An arginine on a helix, able both to donate hydrogen bonds and to pair with an acidic side chain, is the most distinctive residue of this site on the HPr-like protein Crh from Oscillospiraceae. The binder is a 124-residue nanobody, numbered sequentially along its chain. All structures and binding effects described here are inferred by computation, and none has been observed experimentally.

Target sequence: MIRVKITDRNGLHARPAGLVTSIAQAYPGEVFLEKGHERCNAKNIFAVMALEAEYGDFVNVIACGKNSEKIEKEIEKAIQGFDEASSGERSF

Starting nanobody: QVQLQESGGGLVQAGGSLRLSCAASEHISDDYDLGWFRQAPGKEREFVAAIILAVDFTYYADSVKGRFTISRDNAKRTQYLQMSSLKPEDTAVYYCAAKSIFGSITSAEQYQYWGQGTQVTVSS

Predicted complex (target, then binder):
Amino acid sequence: MIRVKITDRNGLHARPAGLVTSIAQAYPGEVFLEKGHERCNAKNIFAVMALEAEYGDFVNVIACGKNSEKIEKEIEKAIQGFDEASSGERSF
Amino acid sequence: QVQLQESGGGLVQAGGSLRLSCAASEHISDDYDLGWFRQAPGKEREFVAAIILAVDFTYYADSVKGRFTISRDNAKRTQYLQMSSLKPEDTAVYYCAAKSIFGSITSAEQYQYWGQGTQVTVSS
């Protein structure tokens, strides 16, 4: 589990929600986003957007299974829009 | 209208390596996901690898994980599939594809743009 601050001024809107969902759907284990007491299935874009996470909110990213920490970090990048860190699979 | 063209296919012995290229007719923005699929004769097209460009996230089918690597150049016009430790079961036509950032990266029906394919044949 990692705790992620929403740094996008528009919150967890359709673009970052779509990116989160695409990553979560590729992961074989369960993936959840949690804001306060609300938890949702990260594989469902409508559920992700229904959290209504806004700028300055904190969201927990919870992946269950093998390589959960790596997937949680990738979802953090999708929420925040960072491109500063490479995965180990970056080309040349 | 994005047009994709694969190259680099051919005949290779088992255990060998091959690098496929996918050239795009124009710059592909980070608003796209890029993928590789393959289709053997008489089988359905299957997912091989994908990259979510916006966050540089790569994902591989279990059958190729650890053997294949997807990448792209800094000009973002060419993506590559580096294949190593090739097996006869890897014999197929390989397709590169692109889609918008919505929808599953492993589902072929979600991809809007496709290349014509390049044949890879792995002999035993």

That arginine, R15, shares a largely helical surface with the target's L19, S22, I23 and A26. Each candidate is made from the incumbent, the best design so far, and compared with it.

## Candidate 1: T58N

With T58N, binding is expected to decrease relative to the starting design. The binder's T58, in CDR2, has no steady target contact, yet the asparagine variant yields no reliable model of the complex. The contacts do not explain this, although a β-branched threonine may support the local backbone better.

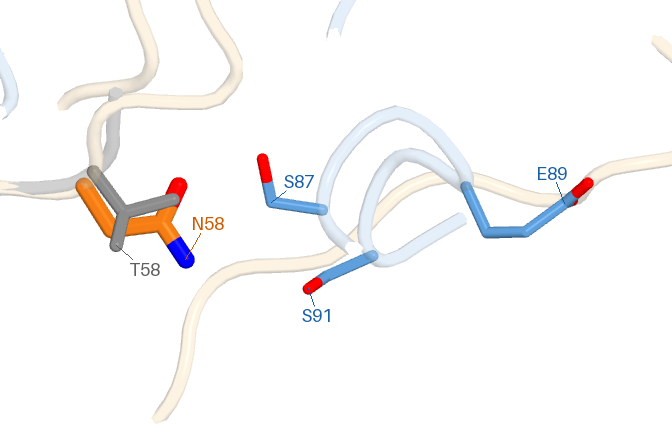
T58N near the target's S87, E89 and S91, with the old side chain in gray, the new one in orange and target residues in blue. Each close-up shows one of several predicted models, with close polar atoms joined by dashes; a bond that most other predictions lack is treated as absent in the text.

## Candidate 2: D33N

D33N is predicted to make binding stronger. Aspartate and asparagine at this CDR1 position both just graze the target's S22, so no new contact accounts for the gain. Removing a charge that may be partly shielded from water could help. N33 is carried forward.

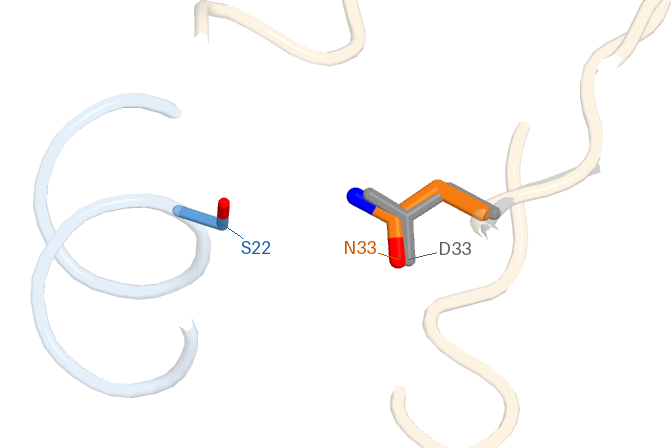
D33N beside the target's S22.

## Candidate 3: I52R

Should I52R be adopted, the target is expected to be held far more weakly. The binder's I52, in CDR2, packs against the target's S22 and I23, while the arginine variant cannot be placed with confidence. A long, charged side chain probably fits poorly where a compact hydrocarbon meets the helix.

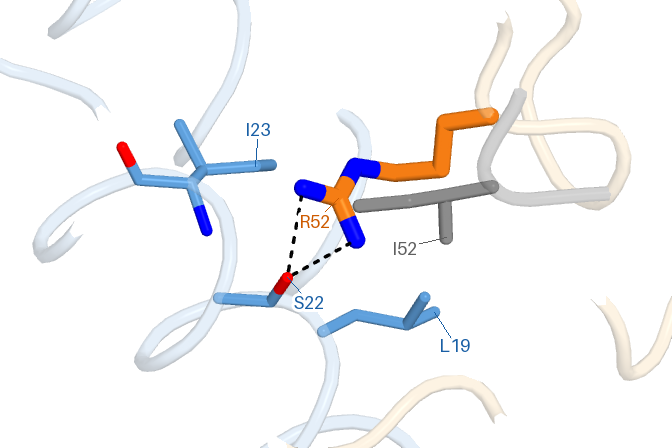
I52R with the target's L19, S22 and I23.

## Candidate 4: F102V

In the F102V variant, predicted recognition of the target is poorer. The binder's F102, in CDR3, lies against the target's G18 and I45. Valine only brushes I45, and the binder shifts. Glycine leaves an open patch on a helix, which a broad ring can plausibly cover and a short side chain cannot.

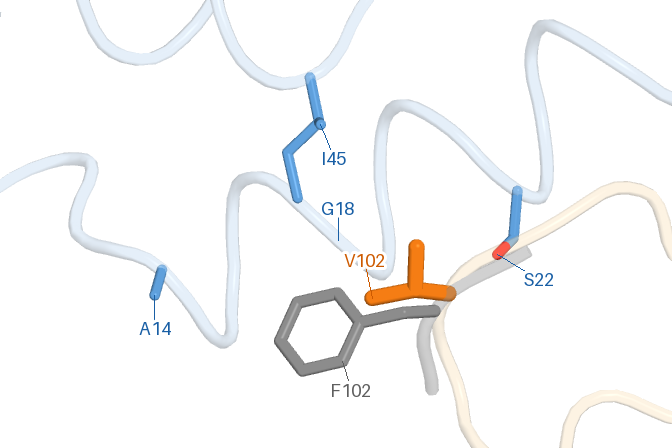
F102V with the target's A14, G18, S22 and I45.

## Candidate 5: I28V and D30G

With I28V and D30G together, binding is expected to increase. Neither residue at position 28 of CDR1 touches the target steadily. The binder's D30 makes only slight contact with the target's R15, whereas G30 hydrogen-bonds to it through the backbone, in a shifted pose.

Glycine may let the loop approach more closely, and it removes a charge that lay near the target's like-charged D83 in the starting model. Neither mutation is tested alone, so the credit stays with the pair, which joins N33 in the incumbent.

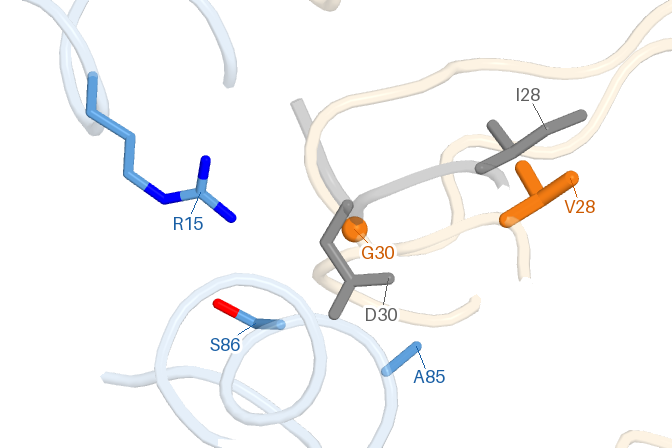
D30G and I28V with the target's R15, A85 and S86.

## Candidate 6: Y59S and I105T

Y59S with I105T is predicted to weaken binding. The binder's Y59 in CDR2 and I105 in CDR3 both pack against the target's A26, and Y59 also hydrogen-bonds to its backbone. S59 merely grazes A26, and T105 the target's S22. The pose moves and brings the binder's F57 onto A26, but the smaller, polar pair probably leaves too little nonpolar cover there.

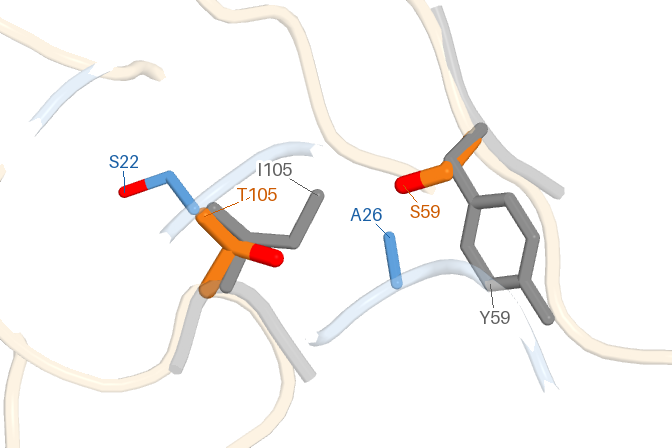
I105T and Y59S with the target's S22 and A26.

## Candidate 7: S29F and I101Q

Should S29F and I101Q be adopted, the modelled hold on the target becomes much weaker. In the incumbent, CDR1's S29 rests on the target's E89. CDR3's I101 packs against the target's R15 and L19, and its backbone hydrogen-bonds to the target's S22. The variant has no dependable pose. Either added bulk at 29 or lost hydrophobic packing at 101 could be responsible.

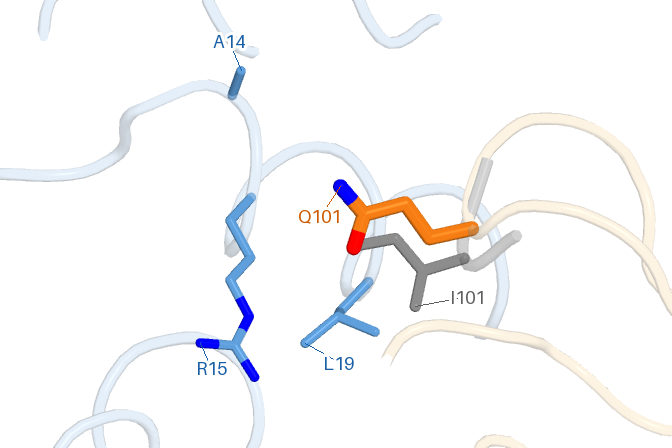
I101Q with the target's A14, R15 and L19.

## Candidate 8: I52F

In the I52F variant, predicted recognition is far poorer. Phenylalanine still packs on the target's S22 and I23, but the binder is displaced. The backbone hydrogen bonds from its V55 to the target's K77 and from its I101 to the target's S22 are lost. Taken with I52R, this suggests a space too tight for a larger side chain, even a hydrophobic one.

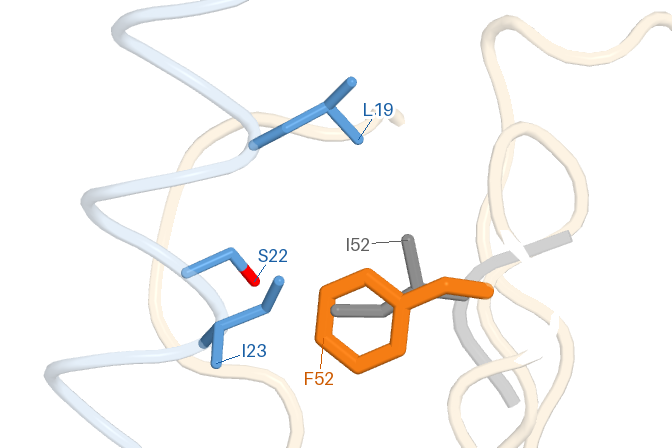
I52F with the target's L19, S22 and I23.

## Candidate 9: D31R

With D31R, binding is expected to fall below that of the incumbent. The binder's D31, in CDR1, forms a salt bridge with the target's R15, while R31 finds no lasting contact. Reversing the charge removes that pairing and may repel the target's arginine.

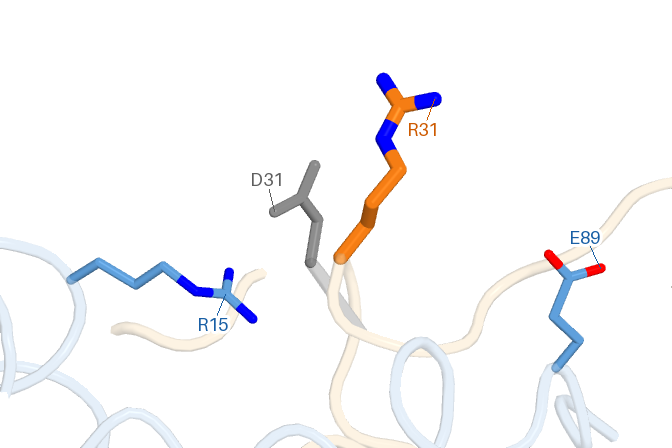
D31R with the target's R15 and E89.

## Candidate 10: V28I and G30R

V28I with G30R is predicted to make binding weaker. Position 28 again lacks steady contact. The binder's R30 gives up glycine's backbone hydrogen bond to the target's R15 and only skims the target's R90, S91 and F92. The binder's V55 also leaves the target's A78. The contacts point toward position 30, although the mutations are not separated.

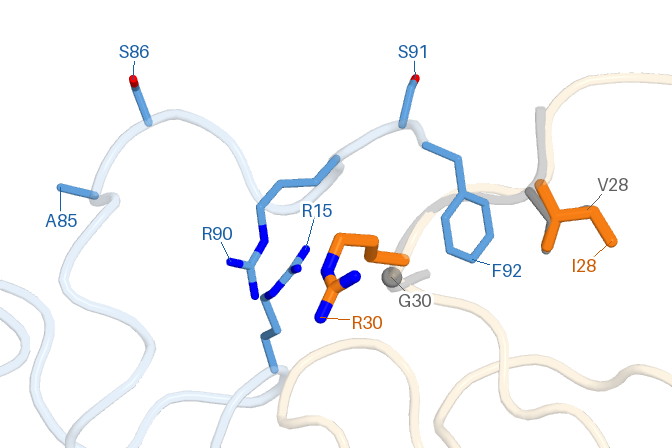
G30R and V28I with the target's R15, A85, S86, R90, S91 and F92.

## Candidate 11: L53Q

Should L53Q be adopted, the target is expected to be held less tightly. In CDR2, L53 lightly touches the target's A85, and Q53 lightly touches its F92. The pose changes, separating the binder's G30 backbone from the target's R15 and the binder's F102 from the target's A14. Leucine may therefore help position the loops despite little direct contact.

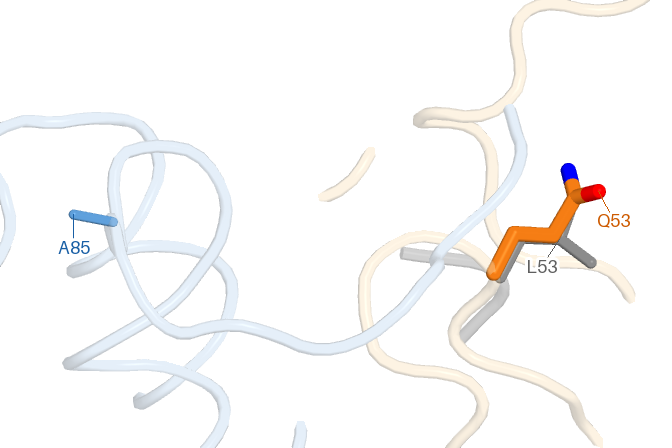
L53Q beside the target's A85.

## Candidate 12: S29A

In the S29A variant, predicted recognition is essentially intact. Alanine loses serine's packing on the target's E89, and the binder's V55 loses its backbone hydrogen bond to the target's K77. Neither contact appears essential here. With no clear gain, the incumbent keeps S29.

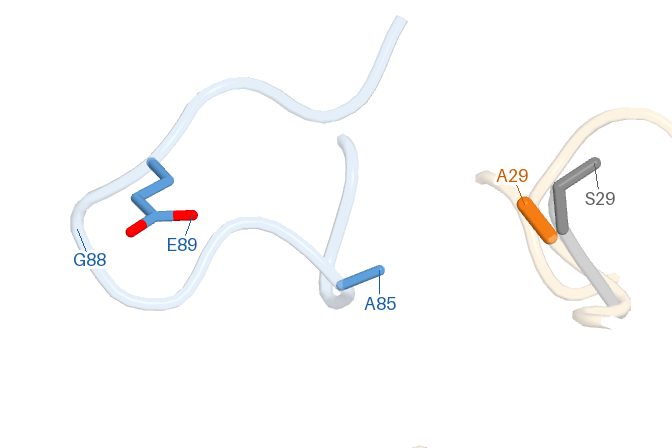
S29A with the target's A85, G88 and E89.

## Candidate 13: D31Y

With D31Y, binding is expected to decrease sharply. Tyrosine trades the salt bridge with the target's R15 for packing on the target's F82, and the binder moves. Its A24 and V28 gain contact with the target's F92, and its H27 with the target's S91. Meanwhile its G30, V55 and F102 lose their links to the target's R15, K77 and A14, respectively. As with D31R, the loss of the salt bridge is a likely cause.

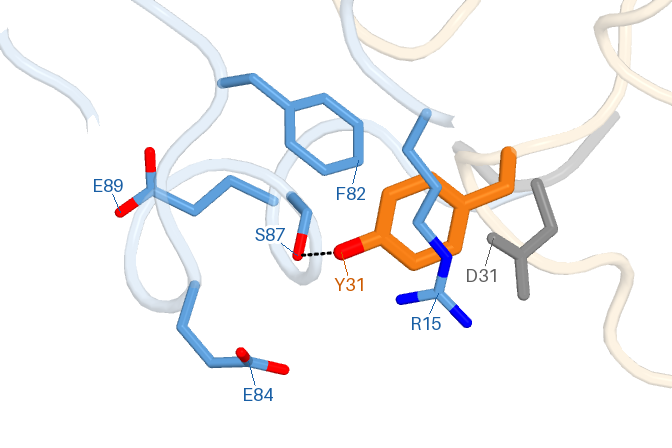
D31Y with the target's R15, F82, E84, S87 and E89.

## Candidate 14: G30Y and A54F

G30Y with A54F is predicted to weaken binding greatly. In the incumbent, the G30 backbone bonds to the target's R15, and CDR2's A54 packs on the target's L19. No credible pose emerges with both enlarged. Aromatic rings probably crowd these close approaches, though either mutation could dominate.

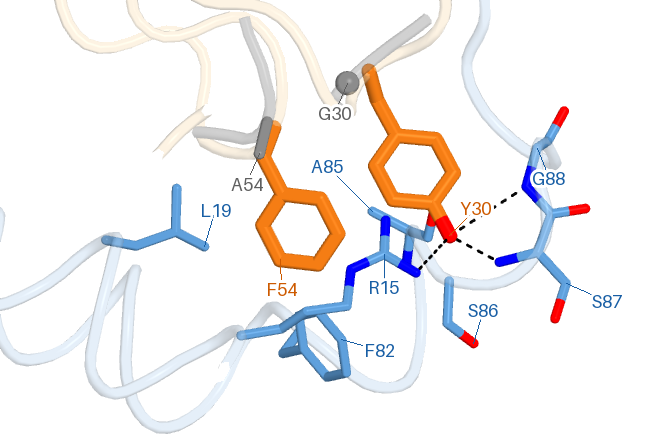
G30Y and A54F with the target's R15, L19, F82 and A85 to G88.

## Candidate 15: I52P and D56M

Should I52P and D56M be adopted, the computed hold on the target is far weaker. The binder's I52 packs on the target's S22 and I23. Its D56, also in CDR2, formed a salt bridge with the target's R90 at the start but has no steady contact in the incumbent. The variant's placement is uncertain. Proline may distort the strand and forfeit isoleucine's fit, but a contribution from methionine cannot be excluded.

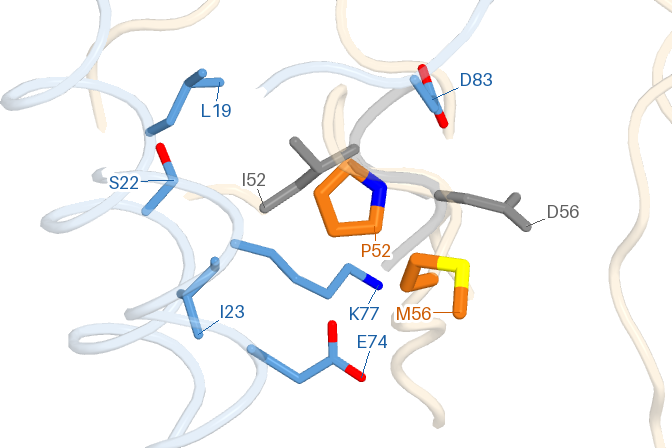
D56M and I52P laid onto the earlier design's pose, with the target's L19, S22, I23, E74, K77 and D83.

## Candidate 16: Y59W

In the Y59W variant, predicted recognition is far better. Tryptophan gives up tyrosine's hydrogen bond to the backbone of the target's A26 but extends the packing from A26 to the target's Y27 and P28. The larger ring plausibly suits this nonpolar stretch beyond the helix end.

The pose also shifts, so that the binder's A24 packs on the target's F92 and its H27 packs against and hydrogen-bonds to the target's S91. Similar contacts arose with D31Y, so they seem insufficient by themselves. W59 is carried forward.

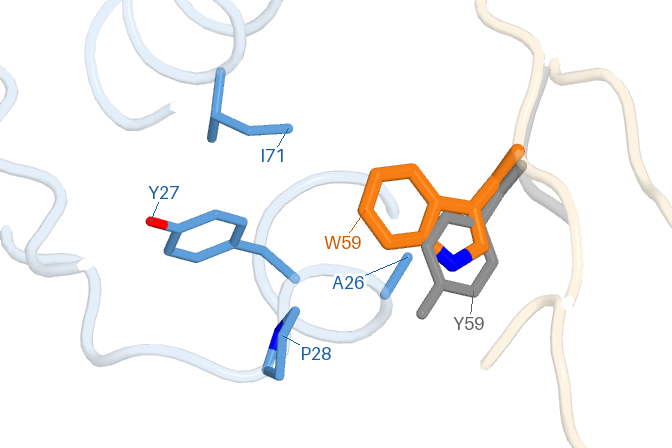
Y59W with the target's A26, Y27, P28 and I71.

## The resulting design

Candidate 16 is the best design overall, carrying I28V, D30G, D33N and Y59W. Its interface is modelled with confidence, and it is predicted to bind far better than the starting nanobody.

Final sequence: QVQLQESGGGLVQAGGSLRLSCAASEHVSGDYNLGWFRQAPGKEREFVAAIILAVDFTWYADSVKGRFTISRDNAKRTQYLQMSSLKPEDTAVYYCAAKSIFGSITSAEQYQYWGQGTQVTVSS

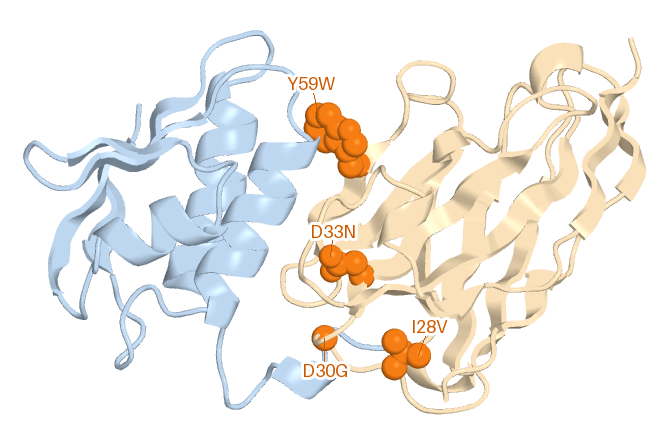
The final complex, with the target in pale blue, the binder in pale orange and side chains that differ from the start as orange spheres.

## What the predictions favor

At the target's R15, the predictions favor an acidic partner at binder position 31, with glycine at 30 offering its backbone. Along the same helix they favor closely fitted hydrophobic residues: isoleucine at 52 against the target's S22, and phenylalanine at 102 over its A14, G18 and I45. The binder's A54 and I101 on the target's L19, and its I105 on A26, fit this pattern, though each is changed only in a pair. The target's A26, Y27 and P28 favor a broad ring at binder position 59, where tryptophan brings the largest predicted gain.

The binder's V55 and F57, never mutated, cover the target's I23, I71, E74, K77 and A78. The target's terminal F92 nestles among binder residues including V28, L34, L53 and the framework's A24, although tail contacts vary between models. The predictions also prefer N33, L53 and T58 in the binder, for less evident reasons.

The changes to avoid are enlarging position 52, replacing the acid at 31 and shrinking the ring at 102. The paired mutations further caution against bulk at 30 and 54, a polar residue at 101, and small polar residues around the target's A26.